Side-chain swaps in a nanobody designed against a response regulator

A surface that sets hydrophobic side chains among acidic ones poses a mixed problem: a binder must shield nonpolar atoms from water without leaving the nearby carboxylates short of partners. The site considered here, on a two-component response regulator from the Rhizobium/Agrobacterium group, was of this kind, and the binder was a 116-residue nanobody. All structures, and every judgment of whether a swap helped, harmed or preserved binding, were computed rather than measured.

Target sequence: MNVLVLEDDVLLAMDVEDYLIEQGHQVVGPFARIPQALAAIREGRIDGAILDLNLNGELSFPVIEALQERGIPLIVCSGYAELPELKATLAGLPLIAKPWNPQKMSMLMDEHFPALPERRAASN

Starting binder: QLQLVESGGGLVQAGGSLRLSCTASGSTGSMGWFRQGPGKEREFVAVIFVGSGVTYYVDSVKGRFTISRDNAKNTLYLQMNSLKSEDTAVYYCAAKSRESFGELYWGKGTRVTVSS

Backbone model:
């Protein structure tokens, strides 16, 4: 239920945090840069992560690798222009295109993150 | 329907300080400050995230500007110290809607002029 957020676009980071808080999660971050995200992974309890793939030209693969080493589920946010070039490299990772929407994010989180009891109970 | 009203702008000499305020007419998500200098596009200045309370700043203002919020007054602040001529801009308050995902509300802006 602690979700790490790595996103350097402030307006998108605000959307992700507002969404996660509304869904009953706690946010670790948001972070705009890789070193801060890596430090939080080493020090904190992280149950899942939502990562921008491209942080102003710097690719977030070090963060992806650190999360995978710890078995922490993650979702990668990517621009459409980036997906064709990197599709093979990102194979097997949950991907969402930017700009994301709440319905698609909810589906990916339900599939890949640990279940929240209140959310599943509300799906009657 | 959310209204954001900025205040606190004015003329100040380089090296001086100003405090901007932004009062919201209702509940908001995360809030921030943006600015538009003469002949430039609107740029991000600072944000305070509603859930975590984390703050983030554009590099050019780090150590000089401080964003804060008084939740009881629905008021966002920007303390601007050590002002430079390049800080001259119209400063806009922005807030995310708590009711409609992705919706962003803007104030009308407050002008800050830093003279040398």
């Amino acid at each position: 239920m602690n979700v790490l957020v790595l996103e350097d676009d402030v307006l998108l980071a605000m959307d992700v945090e507002d969404y996660l808080i509304e869904q009953g999660h706690q946010v670790v971050g948001p972070f705009a840069r890789i070193p801060q995200a890596l430090a939080a992974i080493r020090e904190g309890r992280i149950d899942g992560a939502i990562l921008d793939l491209n942080l102003n030209g710097e690719l977030s693969f070090p963060v992806i690798e650190a999360l995978q080493e710890r078995g922490i589920p993650l979702i990668v946010c990517s621009g459409y222009a980036e997906l064709p070039e990197l599709k093979a490299t990102l194979a097997g990772l949950p991907l969402i295109a930017k700009p994301w929407n709440p319905q698609k994010m909810s589906m990916l989180m339900d599939e890949h993150f640990p279940a929240l009891p209140e959310r599943r109970a509300a799906s009657n | 329907q959310l209204q954001l009203v900025e205040s606190g702008g004015g003329l100040v000499q380089a090296g001086g300080s100003l405090r901007l305020s932004c009062t919201a007419s209702g509940s908001t998500g995360s809030m921030g400050w943006f600015r538009q200098g003469p002949g430039k596009e609107r740029e991000f200045v600072a944000v305070i995230f509603v859930g975590s309370g984390v703050t983030y700043y554009v590099d050019s203002v780090k150590g000089r500007f401080t964003i804060s919020r008084d939740n009881a007054k629905n008021t966002l602040y920007l303390q601007m110290n050590s002002l430079k001529s390049e800080d001259t801009a119209v400063y806009y308050c922005a807030a995310k809607s708590r009711e409609s995902f992705g919706e962003l509300y803007w104030g009308k802006g407050t002008r800050v002029t830093v003279s040398s």

Numbering ran sequentially along each chain, not by an antibody scheme. Each design was made from the running best, initially the starting binder, and compared with it.

With V50F, the binder was predicted to hold the target about as tightly. Position 50 hydrogen-bonded to target E17 through its backbone both before and after, which may explain why the larger side chain was tolerated. The swap was not kept.

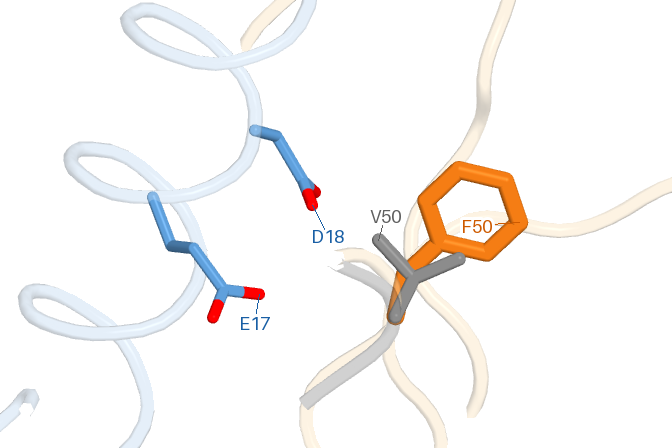
V50F near target E17 and D18, with the old side chain in gray, the new one in orange and target residues in blue. The close-ups each come from a single predicted structure, whose polar contacts are dashed; the text goes by what most predictions agree on, which may be fewer bonds.

In the K96R variant, modelled binding was weaker than in the running best. Lysine had lain against target M14 and formed a salt bridge with target D15. Arginine kept the bridge but left M14 for D15 and D18, while binder S30 and S52 lost hydrogen bonds. Positive charge alone was apparently insufficient.

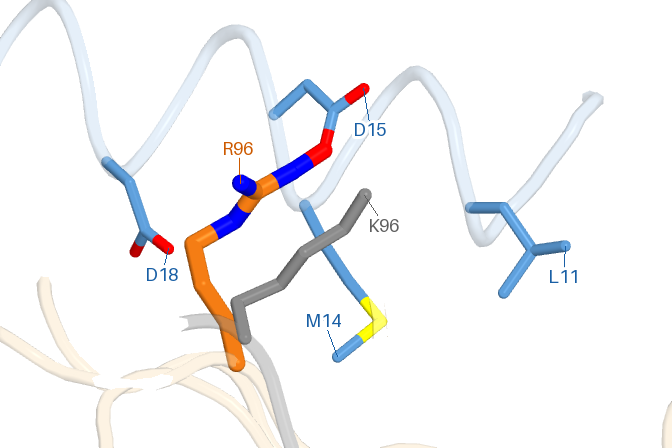
K96R with target L11, M14, D15 and D18.

F49L greatly weakened predicted binding. Phenylalanine had nestled among target A13, M14 and E17 on a helix and P30 on a loop, whereas the leucine variant could not be placed reliably. A smaller, branched side chain probably could not span that gap as the flat ring did.

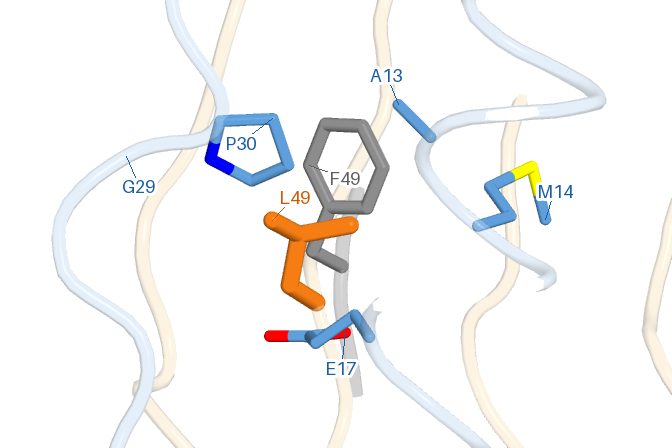
F49L with target A13, M14, E17, G29 and P30.

Against the running best, F49N lost heavily on computed binding. No dependable complex emerged, and a short polar amide was presumably a poor substitute for the ring against target M14 and P30.

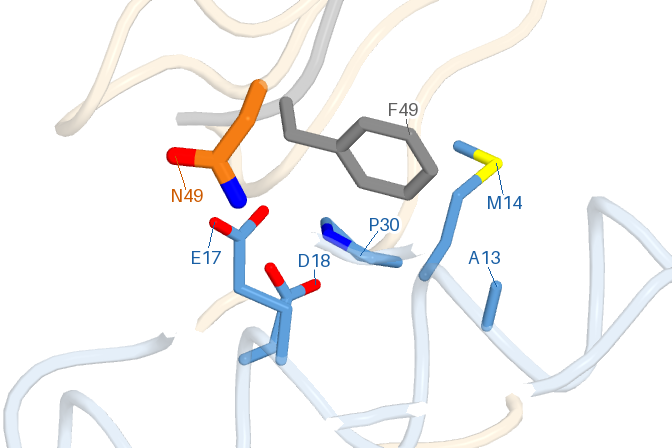
F49N laid onto the earlier design's pose, with target A13, M14, E17, D18 and P30.

F49S was expected to make the binder far inferior to the running best. Its placement was uncertain, but a small serine would likely leave the space between the target helix and loop mostly empty.

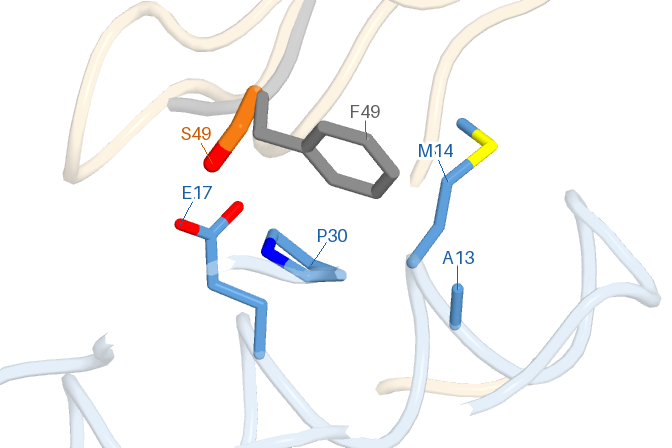
F49S superimposed on the earlier design's pose, with target A13, M14, E17 and P30.

For the binder carrying K96V, predicted association was disfavored relative to the running best. Valine still touched target M14 and also met D18, but it could not form the salt bridge to target D15, and binder S30 lost its hydrogen bonds to target D18. Taken with K96R, this suggested that lysine served through both its charge and its slender shape.

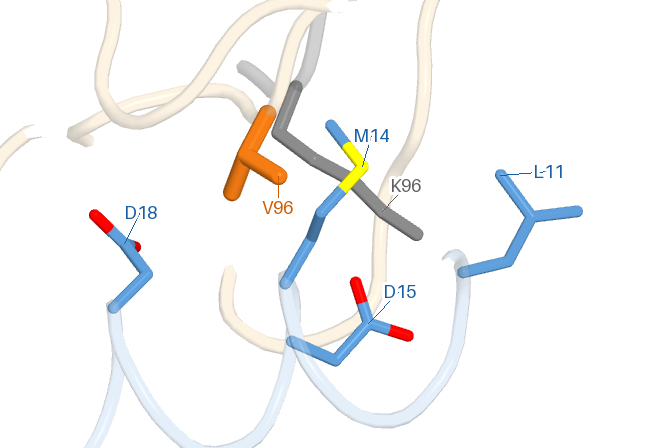
K96V with target L11, M14, D15 and D18.

With F49V, the binder was predicted to bind much less tightly. The ring's contacts with the target helix and loop gave way to an ill-defined complex. As with leucine, hydrophobicity without the ring's reach seemed inadequate.

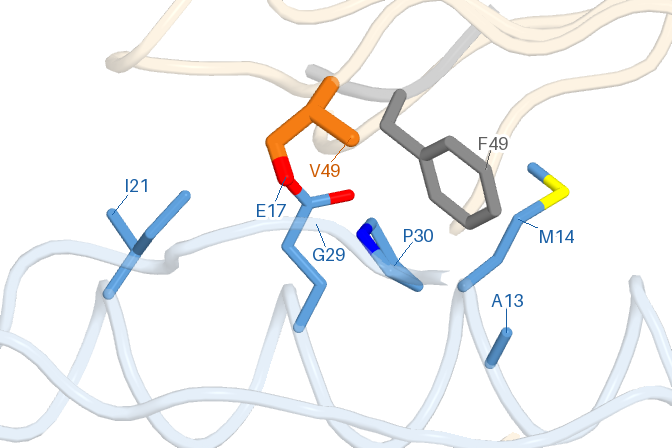
F49V with target A13, M14, E17, I21, G29 and P30.

In the S30M variant, computed binding was far weaker than in the running best. Serine had rested on target M14 and hydrogen-bonded to target D18, and methionine yielded no trustworthy arrangement. Its longer side chain, lacking a hydroxyl, may have crowded this close approach to the helix.

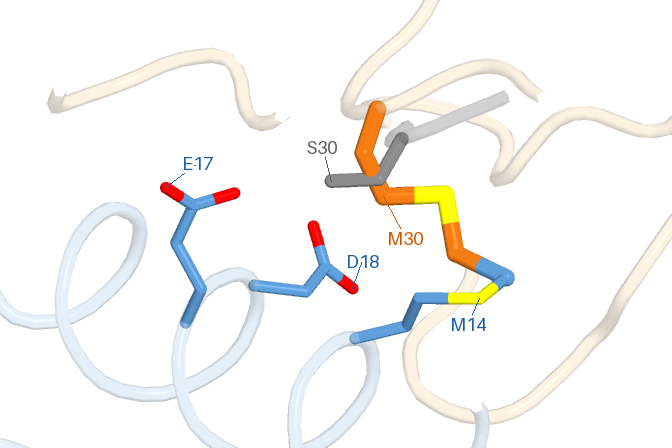
S30M with target M14, E17 and D18.

G51R weakened modelled binding. Glycine had only grazed target E17 and I21. Arginine settled against I21, but binder S30 lost its hydrogen bonds to target D18, binder S52 lost its backbone bond to target E17, and binder K62 approached the like-charged target R33. These changes probably outweighed the added packing.

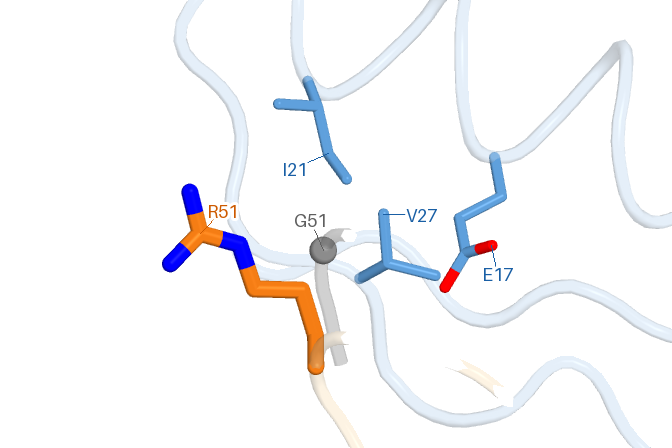
G51R with target E17, I21 and V27.

Against the running best, F49R lost by a wide margin on predicted binding. No credible binding mode was found. Although target E17 lay nearby, a flexible cation presumably suited the nonpolar surface of target A13, M14 and P30 much less well than phenylalanine.

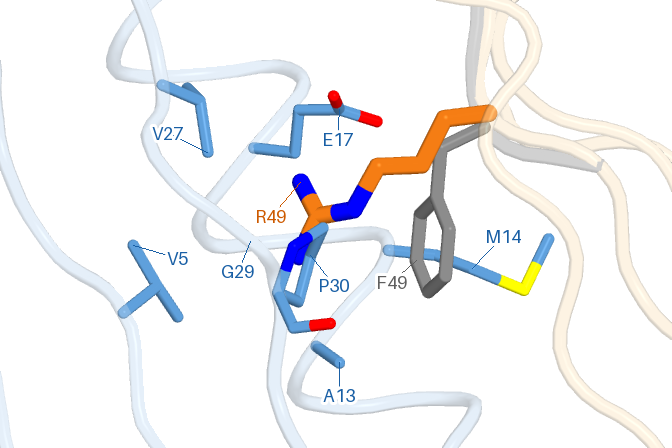
F49R laid onto the earlier design's pose, with target residues including A13, M14, E17 and P30.

F101Y was expected to make the binder superior to the running best. Phenylalanine had contacted target D15, W100 and P102, whereas tyrosine lay along target D18, Y19 and E22. Its hydroxyl may have suited that acidic stretch of helix, although it showed no hydrogen bond. Elsewhere, binder Y56 gained a hydrogen bond to target Q36, while binder S30 and S52 lost bonds to target D18 and E17, respectively. The swap was carried forward.

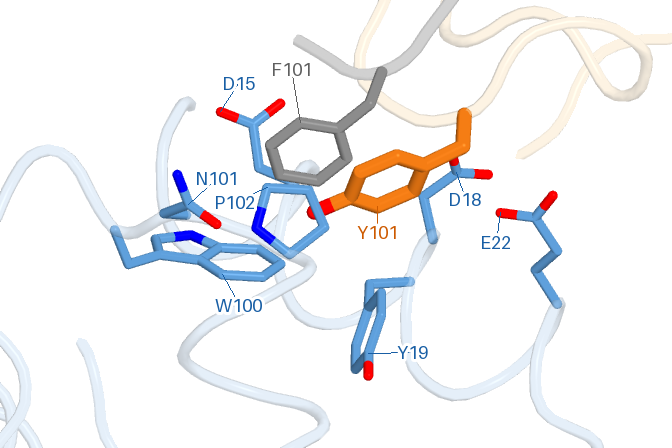
F101Y with target D15, D18, Y19, E22, W100, N101 and P102.

For the binder carrying V50M, computed association was disfavored relative to the new running best. Methionine preserved the backbone hydrogen bond to target E17 and added contact with target I21, so the contacts did not explain the decline.

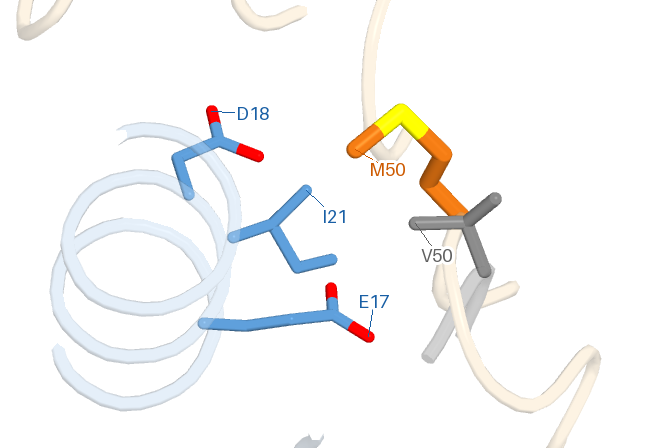
V50M with target E17, D18 and I21.

With Y56F, the binder was predicted to bind more tightly. Tyrosine had touched target A32 and Q36 and hydrogen-bonded to the latter. Phenylalanine gave up Q36 and sat against target V10, P30, F31 and A32, while binder W106 lost contact with target L11. Removing the hydroxyl probably let the ring settle onto this nonpolar patch. The swap was retained alongside F101Y.

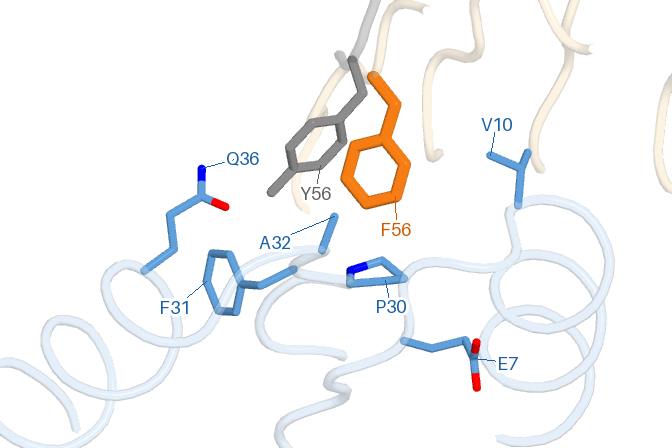
Y56F with target E7, V10, P30, F31, A32 and Q36.

In the V47Y variant, modelled binding was much weaker than in the running best. Valine had fitted against target V10 and M14, and with tyrosine the binder had no well-defined position. The space was probably too tight for a ring.

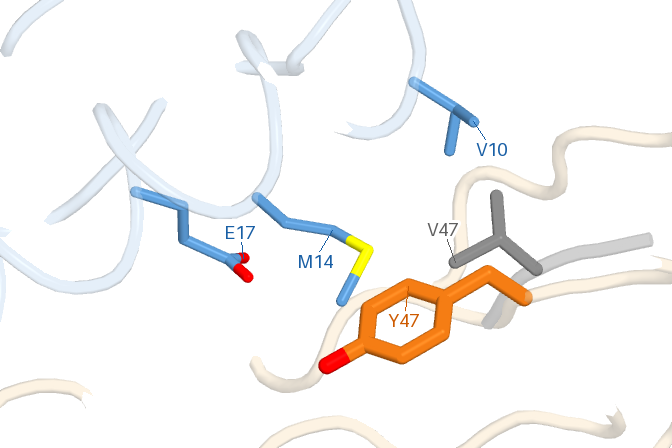
V47Y with target V10, M14 and E17.

V50N weakened predicted binding. The backbone hydrogen bond to target E17 persisted, and binder S52 gained a bond to that residue, but binder G102 lost its backbone bond to target D18. That loss may have contributed, although no simple rule of size or polarity covered all the swaps at position 50.

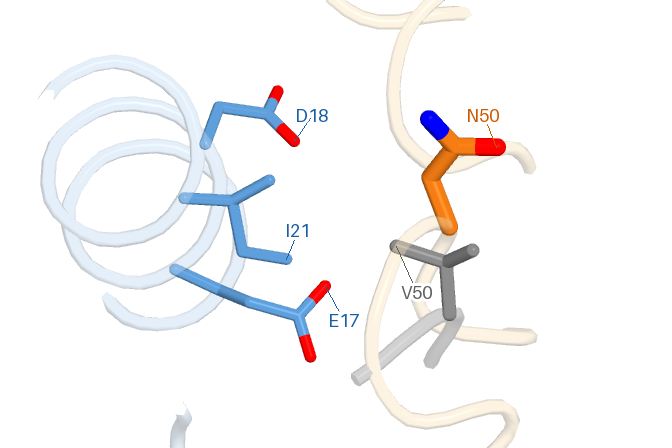
V50N with target E17, D18 and I21.

Against the running best, G29R won on computed binding. Glycine had made no lasting contact. Arginine formed salt bridges with target D18 and E22, hydrogen-bonded to the D18 backbone and leaned on target I21. Binder K96 also gained a salt bridge to target D18, while binder S30 lost a hydrogen bond to target E17. A long cationic side chain plausibly complemented this acidic helix face, and the swap was kept.

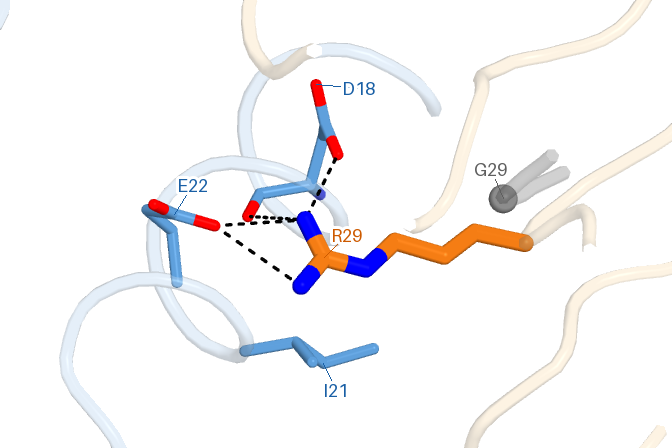
G29R with target D18, I21 and E22.

F49W was expected to make the binder inferior to the running best. Tryptophan retained phenylalanine's partners and reached target V10, but binder S30 and V47 lost contact with target M14, and binder V50 stopped packing against target E17. The larger ring seemingly filled the site at its neighbors' expense, and phenylalanine stayed.

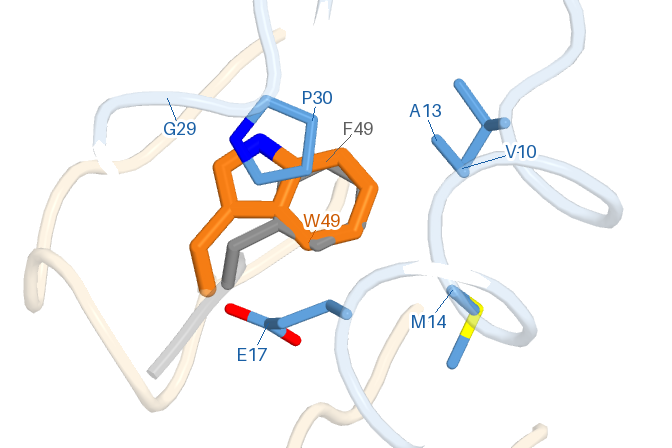
F49W with target V10, A13, M14, E17, G29 and P30.

The best design overall was G29R+Y56F+F101Y, which had a confidently modelled interface and was predicted to bind far better than the starting binder.

Final sequence: QLQLVESGGGLVQAGGSLRLSCTASGSTRSMGWFRQGPGKEREFVAVIFVGSGVTFYVDSVKGRFTISRDNAKNTLYLQMNSLKSEDTAVYYCAAKSRESYGELYWGKGTRVTVSS

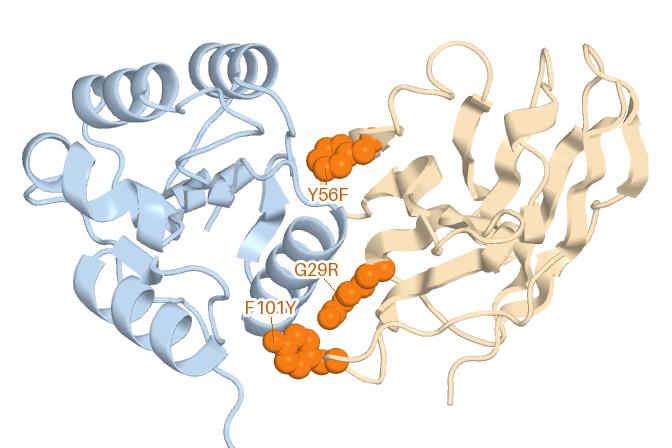
The whole final complex, with the target in pale blue, the binder in pale orange and the side chains of G29R+Y56F+F101Y as orange spheres.

Overall, the predictions favored closely fitted nonpolar side chains over the target's hydrophobic patch: binder F49 between helix and loop, a compact V47 against target V10 and M14, and F56, without a hydroxyl, against target V10 and P30 to A32. Along the acidic helix face, they favored binder K96 paired with target D15 and D18, binder R29 paired with target D18 and E22, and binder Y101 beside target Y19.

The predictions argued most strongly against a nonaromatic residue at binder position 49 and against the bulkier residues tried at 30 and 47. They also disfavored tryptophan at 49, arginine or valine at 96, arginine at 51, and methionine or asparagine at 50. Binder V50 and G51, whose backbones held target E17 in the final model, gained nothing from any swap tried.